The target is a ricin B lectin domain-containing protein from Amanita thiersii Skay4041.

Target sequence: MPNSSIPTGEYLIRNVRQGNLAFVEDNNERTPLTANYSTSSFYERWNVISLGNGYYNILNVGSNTYANTGNRAKVGDGVEGVHGKPQQFDISETRVSGQYTIMTTDTRLYWTMLDNQIKTPITLSDVPTDPRSWWIFERRR

Starting minibinder sequence: LRELMRLRQRLVRDINRGNYRAATEDARRILRVLERIARRSGSSIIRSTVRMFRRALERIESGLVSQFMLQYLARLAEIILEMMRQ

Modelled complex:
Amino acid sequence: MPNSSIPTGEYLIRNVRQGNLAFVEDNNERTPLTANYSTSSFYERWNVISLGNGYYNILNVGSNTYANTGNRAKVGDGVEGVHGKPQQFDISETRVSGQYTIMTTDTRLYWTMLDNQIKTPITLSDVPTDPRSWWIFERRR
Amino acid sequence: LRELMRLRQRLVRDINRGNYRAATEDARRILRVLERIARRSGSSIIRSTVRMFRRALERIESGLVSQFMLQYLARLAEIILEMMRQ
């Protein structure tokens, strides 16, 4: 089978290595995305919206903010929730079925969760082959 | 580095006591130390983490203070301490 694309839907976005979720605490502009345990909160749920070209917008259900790194992000920069400003991310399956990278299209940097501590920022890495940069999209709807 | 450890401990204590004005002052002192570290560091991750700290503190000082944002600052300082011990 070819690599599966993620259909538009609502998901938890779980880090493969760390086991924790991508989370945004509130709906304030530029609140950082961080690691969190599952709490059944809408702030850990994401509308993952296919744009039909292998690119996606990623919109938090609880905060109604888009994941956004800004333009020309650098290694180690964070991901933030912003209102009304979607960013295109490439979501591509890794060599492991069901596990995906999330990559900035302009700088080709990957969402990563460096450890499993609560409030650890989701940051950008240039290493696509590390399971800390791999994610599982767990369908909620 | 001992200074950063002491300041982080003080920040955490002030957060736990609910003294957000004191916690914000602790964070300002921490930022001054972090900026010295960033200027001497060849690590892009350390520099990016310090940028994240500065941006979060700016938001707190503009009036968006919360327990979450102060705890996030404490976490960023801890990350830098962990990186420097290696």

All structures and binding outcomes described here are computed predictions, not measurements.

With G42R in place, the binder was predicted to match the incumbent, the best design so far and at this point the starting sequence. Neither glycine nor arginine at this binder loop position made lasting contact with the target, and the swap was not kept.

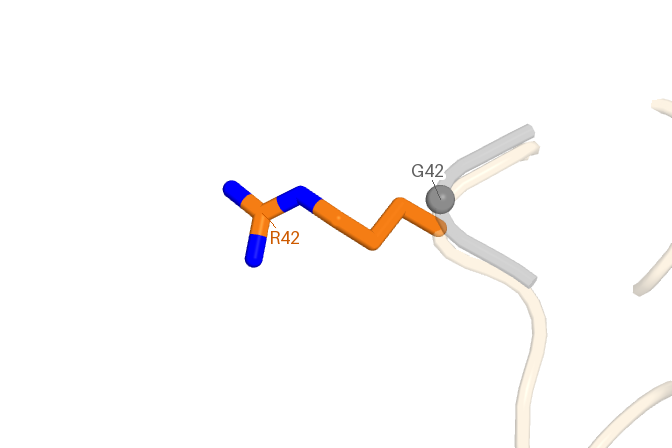
The G42R swap, with the old side chain in gray and the new in orange; target residues, blue in the close-ups, are too distant to appear here. These views use one predicted model apiece and draw its polar contacts as dashes; the text goes by what most predictions agree on, which may be fewer bonds.

With S62N introduced, the computed affinity held steady. This helix 3 position lay off the interface with either side chain. Elsewhere, binder Met69 lost its contact with target Pro32 at no apparent cost. The incumbent stayed.

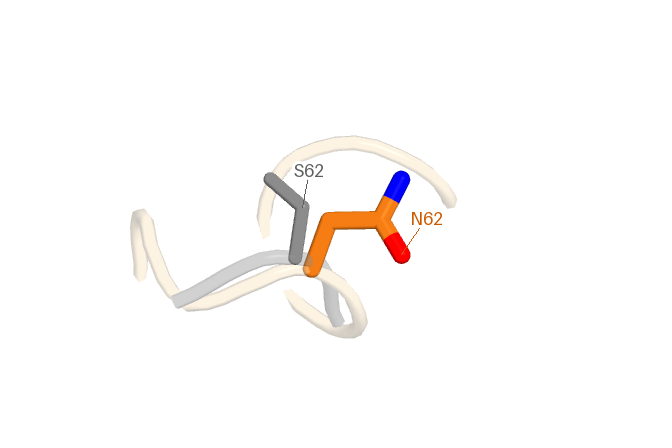
The S62N swap, with no target residue near enough to draw.

Engineered into the incumbent, S48T/F68Y/R75I greatly loosened predicted binding, and the binder could no longer be placed reliably. Its Ser48, in helix 3, had hydrogen-bonded to target Asp77 and the Val75 backbone. In helix 4, Phe68 had rested against target Glu25 and Lys119, while Arg75 had formed a salt bridge with target Asp115 and a hydrogen bond with Thr120. Isoleucine can make neither polar interaction, a plausible cost, although the three swaps could not be judged separately.

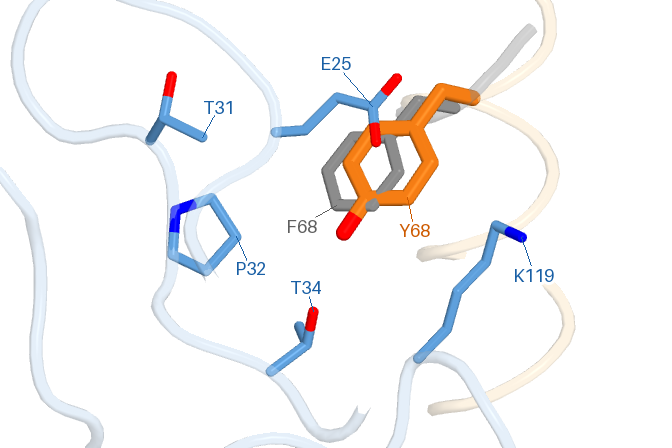
F68Y overlaid on the earlier design's pose, beside target Glu25, Pro32 and Lys119.

The F68E/Q71V/Y72W variant probably bound much less strongly, and it gave no trustworthy pose. All three swaps fell in helix 4, where binder Gln71 had hydrogen-bonded to target Lys119 and Tyr72 had lain across target Pro32, Thr34 and Pro121. Aromatic rings stack well on proline, so enlarging one ring while replacing the other with a charge may have spoiled the fit.

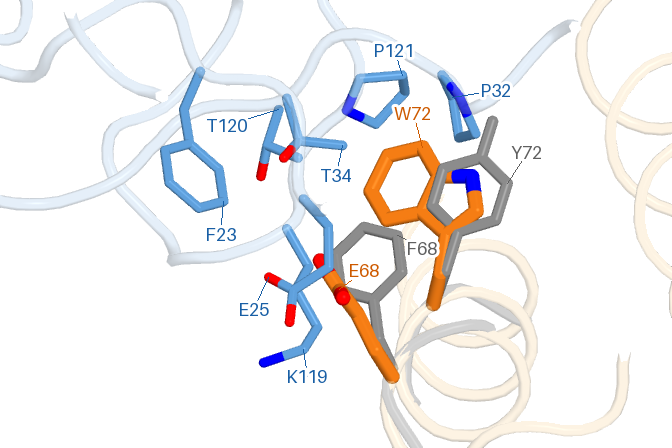
Y72W and F68E overlaid on the earlier design's pose, near target Pro32, Thr34, Lys119 and Pro121.

The binder with E82D matched the incumbent in the predictions. Its Glu82, in helix 4, had sat near the like charge of target Asp115, and the shorter aspartate withdrew from contact. That repulsion apparently mattered little, and glutamate was retained.

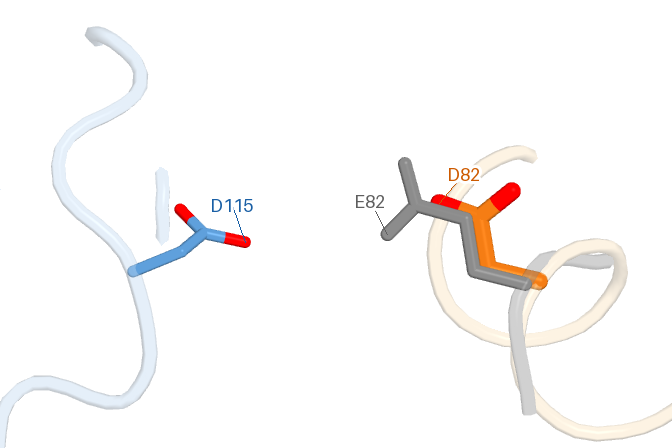
The E82D swap beside target Asp115.

With I45V/R55L/I79H in place, the binder was predicted to fall far short of the incumbent. In helix 3, Val45 sat more snugly against target Val75 than isoleucine had, but Leu55 only grazed target Arg30 and lacked the salt bridge that Arg55 had made to target Glu80. In helix 4, His79 met target Leu114, whereas Ile79 had covered Pro121. The new packing evidently did not compensate, perhaps because an ion pair and a nonpolar contact with proline were lost together.

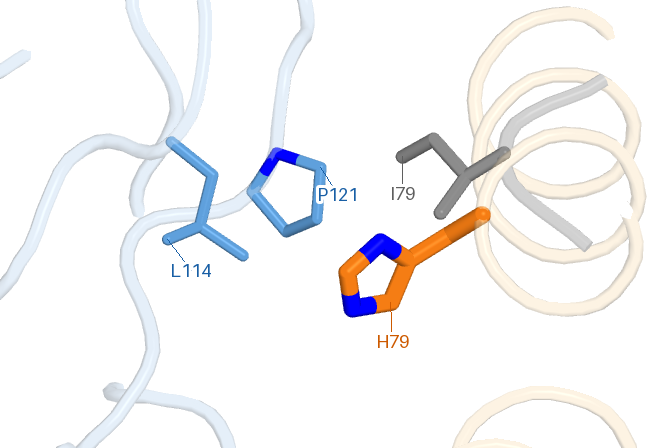
The I79H swap near target Leu114 and Pro121.

With F68E/Y72Q/I79W introduced, the modelled affinity fell sharply, leaving the pose uncertain. The binder gave up both helix 4 rings that had covered the target's Pro32, Lys119 and Pro121 region, and bulky tryptophan replaced the isoleucine beside Pro121. Flexible polar side chains were probably poor substitutes for the rings, though crowding at position 79 could also have contributed.

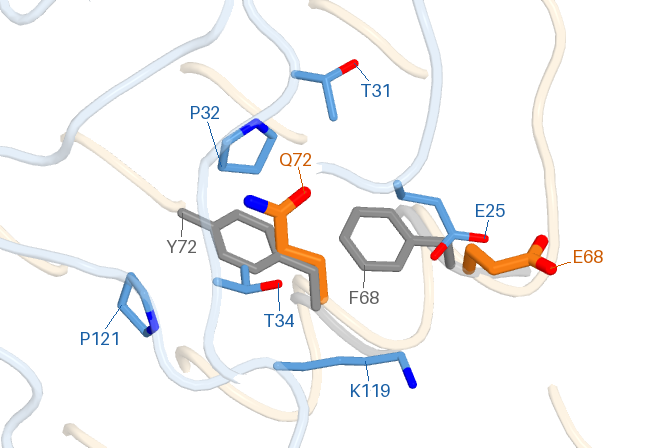
Y72Q and F68E overlaid on the earlier design's pose, near target Pro32, Thr34, Lys119 and Pro121.

Engineered into the incumbent, I45K/R55D/I79L loosened predicted binding. Binder Lys45 lost isoleucine's faint contact with target Val75, Leu79 still reached target Pro121, and Met69 parted from target Pro32. Position 55 lay between opposite target charges: arginine had paired with Glu80 while sitting near Arg30, and aspartate paired with Arg30 instead. Glu80 may be the more useful partner, but the accompanying swaps left this unproven.

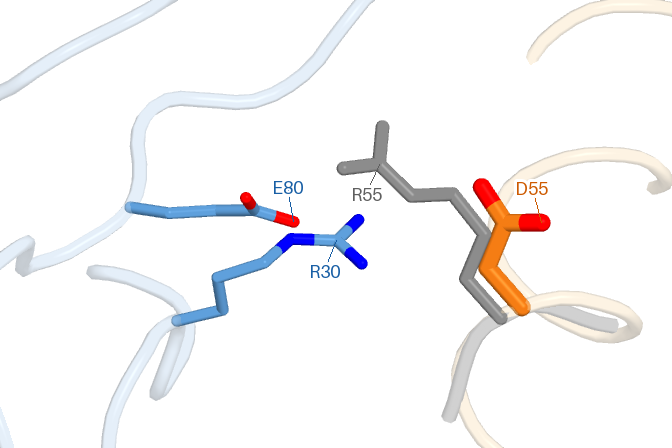
The R55D swap with target Arg30 and Glu80.

The R59D/F68Y/Y72H variant probably bound far more weakly, with no dependable placement on the target. Binder Arg59, in helix 3, had donated a hydrogen bond to the backbone of target Glu29 and lain along Arg30. Aspartate is too short to mimic this and is not a donor. Both helix 4 rings also changed, so the loss could not be assigned to one site.

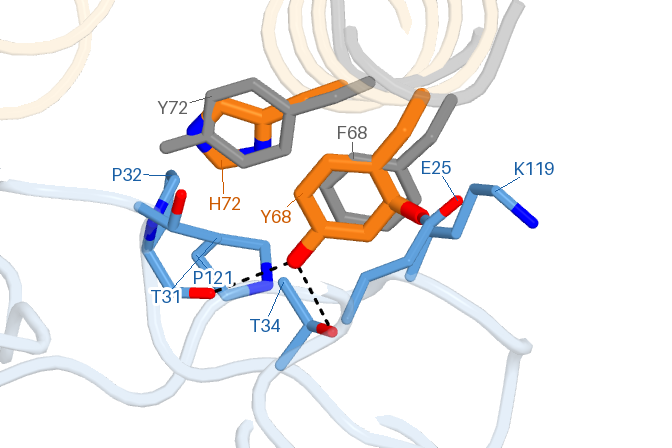
F68Y and Y72H near target Glu25, Pro32, Thr34, Lys119 and Pro121.

The binder with R55K/Q67R/M83Q was predicted to outbind the incumbent. Its Lys55 kept the salt bridge to target Glu80 and remained near Arg30, much as arginine had. Positions 67 and 83, in helix 4, made no steady contact before or after, and binder Ser48 lost its hydrogen bond to the target's Val75 backbone. These contacts did not explain the gain, and no one swap could be credited. All three were carried forward in the new incumbent.

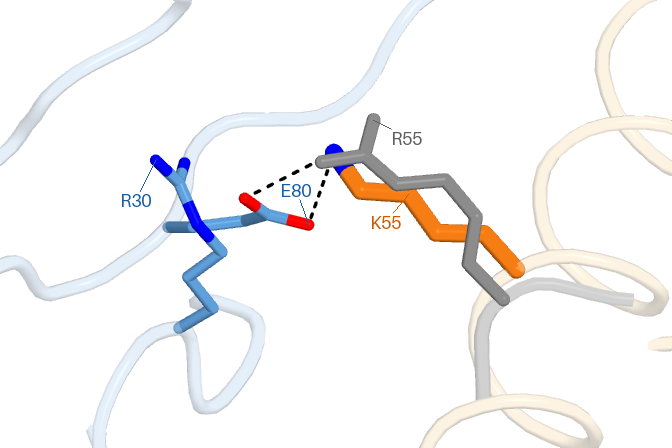
The R55K swap with target Arg30 and Glu80.

With S48A/M52E/F68L in place, the binder badly underperformed the incumbent in the predictions, and its position became unreliable. Ser48 had been hydrogen-bonded to the backbone of target Gly76, Met52 in helix 3 had covered target Pro121 and Thr123, and Phe68 had touched target Glu25, Pro32 and Lys119. Glutamate at 52 may have been especially unsuitable, bringing a negative charge to a packing site near target Asp77, but the lost hydroxyl and ring were also possible causes.

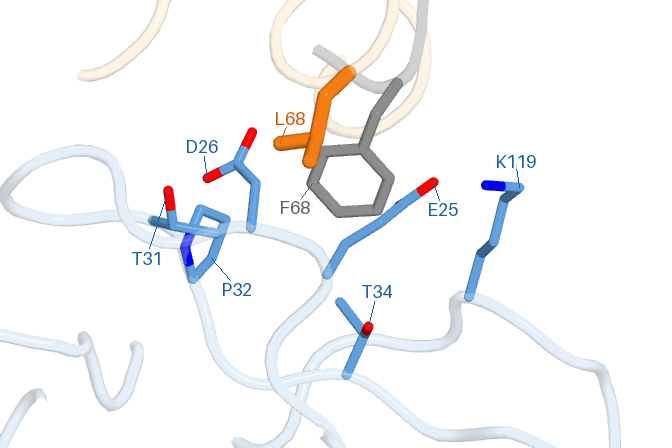
The F68L swap near target Glu25, Pro32 and Lys119.

With K55D/Y72N/R75Q introduced, the computed affinity dropped steeply and no convincing complex emerged. The binder lost the positive charges that had paired with target Glu80 and Asp115, along with the ring that had spanned target Pro32 and Pro121. Anchors on both contacting helices were thus removed at once, which probably accounted for the result.

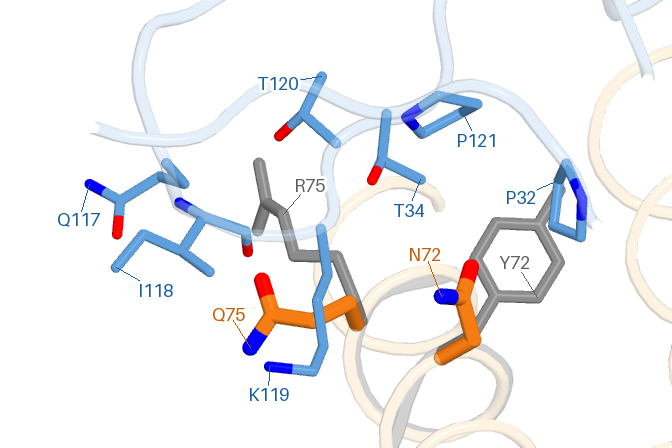
Y72N and R75Q overlaid on the earlier design's pose, near target Pro32, Gln117, Lys119, Thr120 and Pro121.

Engineered into the incumbent, the M52L swap tightened predicted binding. Binder Met52 had contacted target Pro121 and Thr123; leucine kept Pro121 and leaned against Asp77 instead. Leucine is also nonpolar, but it is less flexible and well suited to a helix, so it may have filled this site at a lower cost in ordering. As the only swap, it accounted for the gain, and this design became the incumbent.

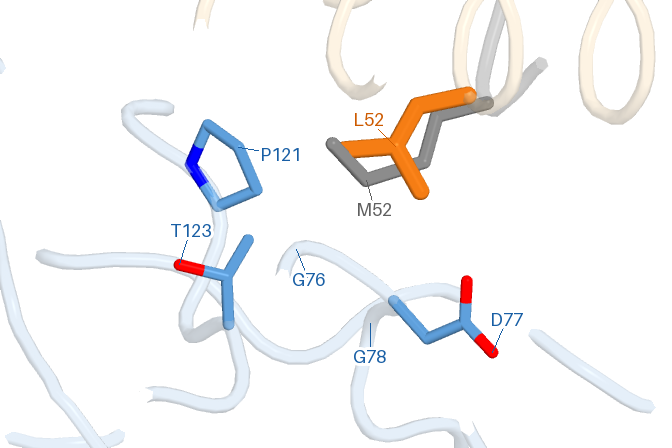
The M52L swap among target Gly76, Asp77, Gly78, Pro121 and Thr123.

The R59L variant probably bound much less strongly, and its pose could not be trusted. Binder Arg59 had hydrogen-bonded to the backbone of target Glu29 and lain against Arg30 despite their like charges. Leucine removed that repulsion but offered neither the reach nor the donor group. This lone swap suggested that the arginine's contacts were worth far more than any electrostatic penalty.

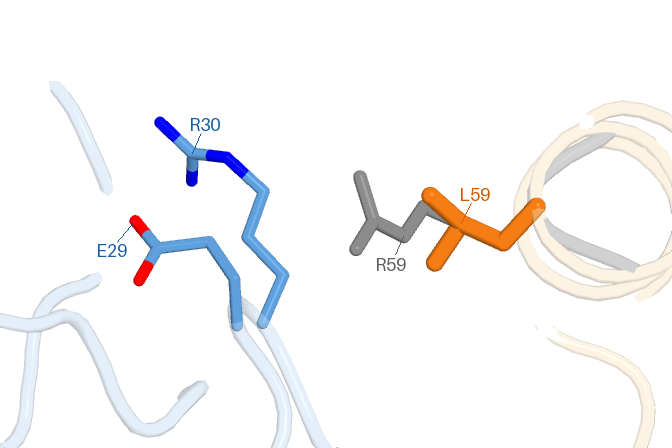
R59L overlaid on the earlier design's pose, beside target Glu29 and Arg30.

The binder with S48G was predicted to equal the incumbent. Its Ser48 now merely rested on target Gly76, and glycine brushed the same residue. Binder Ile45 gained a contact with target Leu114, while Leu52 lost its contact with target Asp77. The serine side chain seemed dispensable in this background, but the swap was not adopted.

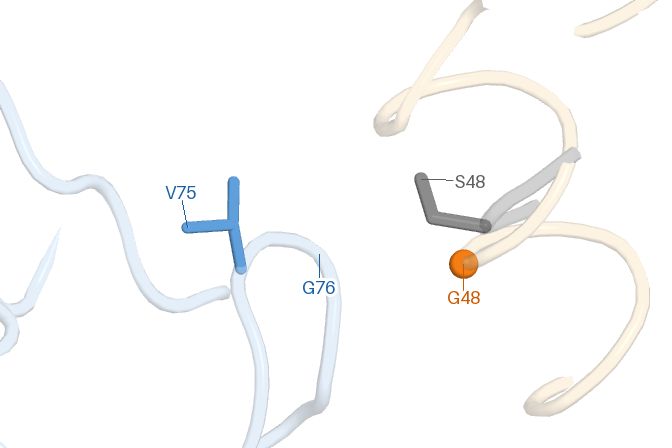
The S48G swap beside target Val75 and Gly76.

With N19D/E25R/S48G in place, the binder again drew level with the incumbent in the predictions. Binder positions 19, in a loop, and 25, in helix 2, stayed clear of the target. Gly48 only skimmed target Gly76, while binder Ser44 and Ile45 settled against target Val75 and Leu114, respectively. These added contacts brought no evident benefit, and the incumbent stood.

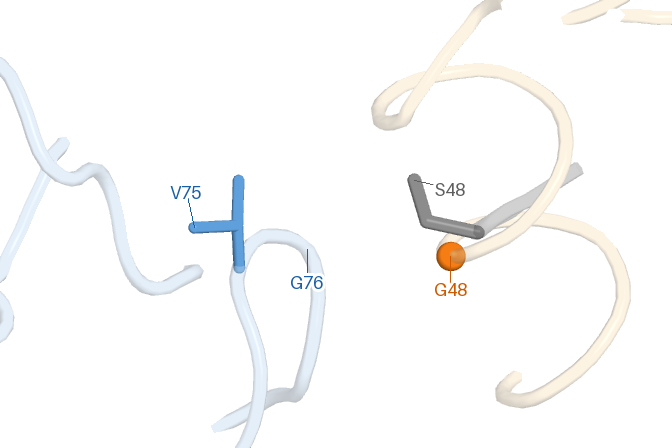
The S48G swap of this three-swap design, beside target Val75 and Gly76.

With E25R introduced alone, the modelled affinity was essentially unchanged. Neither the binder's Glu25 nor its replacement engaged the target, which probably explained why a full charge reversal had so little effect. It was not retained.

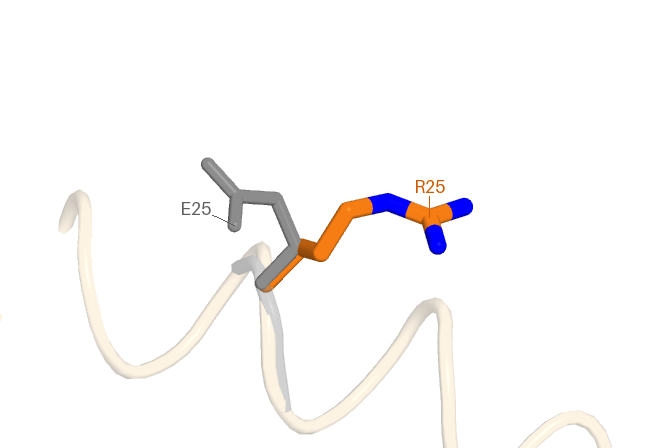
The E25R swap in the binder, with no target residue close enough to show.

Engineered into the incumbent, G42R/T49M/Q71E preserved predicted binding. Binder Arg42 stayed off the interface, and Met49 in helix 3 reached target Pro121, which threonine had not. Glu71 kept glutamine's packing against target Lys119 and added a salt bridge. Both additions looked chemically sensible, yet the design gained nothing and was set aside; exposed ion pairs often barely repay the cost of shedding water.

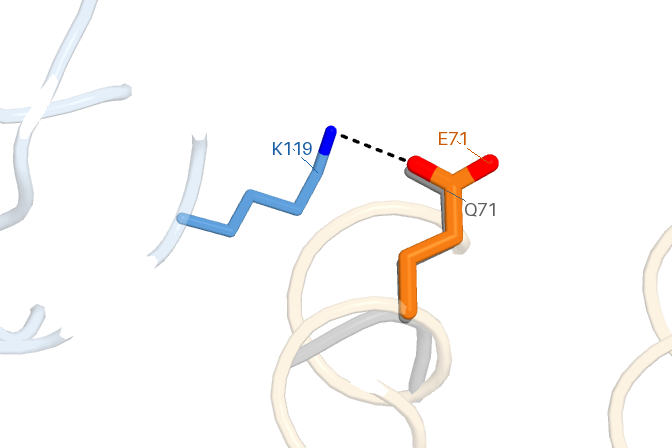
The Q71E swap beside target Lys119.

The R51V/R59H/L64T variant probably bound far less strongly. In helix 3, binder Arg51 had made a salt bridge with target Asp77 and a hydrogen bond to the Val75 backbone, both of which valine lost. His59 kept the hydrogen bond to the target's Glu29 backbone but no longer lay along Arg30, and Thr64, in a loop, lost leucine's light touch on Glu29. Binder Lys55 also separated from target Glu80. The polar network along helix 3 had largely come apart, a likely reason for the decline.

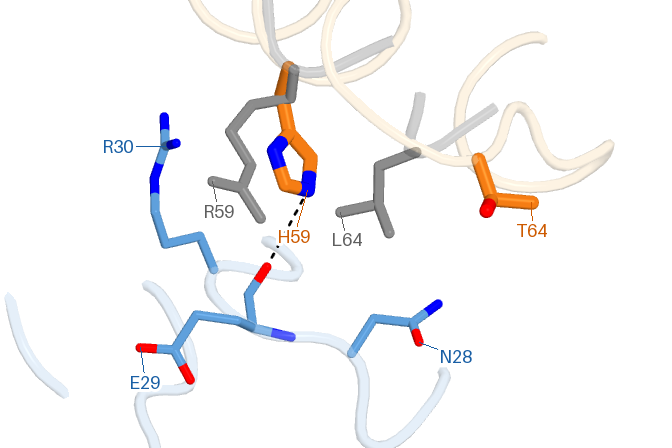
R59H and L64T near target Asn28, Glu29 and Arg30.

The best design overall therefore carried M52L/R55K/Q67R/M83Q. It had a confidently modelled interface and was predicted to bind far better than the starting minibinder.

Final sequence: LRELMRLRQRLVRDINRGNYRAATEDARRILRVLERIARRSGSSIIRSTVRLFRKALERIESGLVSRFMLQYLARLAEIILEQMRQ

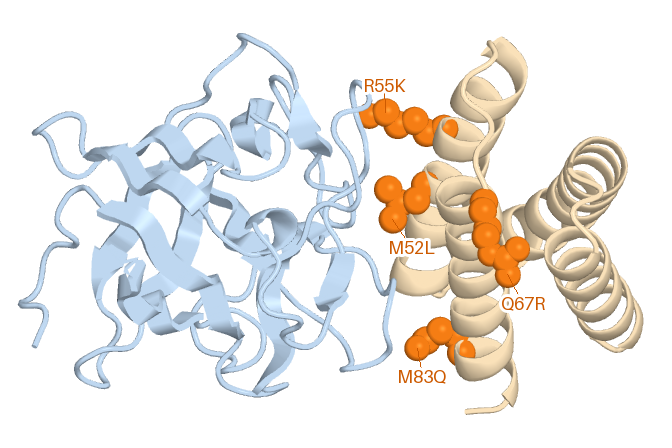
The final complex, with the target in pale blue, the binder in pale orange and the side chains changed from the start as orange spheres.

For this mostly loop-built target surface, the predictions favored a nonpolar center bordered by long, positively charged side chains. In the center, binder Leu52, Tyr72 and Leu76 gathered around target Pro121, while Phe68, Met69 and Tyr72 covered Pro32. At the border, binder Arg51, Lys55 and Arg75 paired with target Asp77, Glu80 and Asp115, respectively, and Arg59 reached the Glu29 backbone. Single swaps gave the firmest evidence, favoring leucine over methionine at 52 and arginine over leucine at 59.

The predictions argued against replacing the aromatic residues at 68 and 72, putting a charge at 52, or removing the positive charges at 51, 55 and 75, although these changes were tested only in combination. Glycine at 48, aspartate at 82 and glutamate at 71 were tolerated, but neither extra peripheral contacts nor relief of a nearby like charge was enough to improve predicted binding.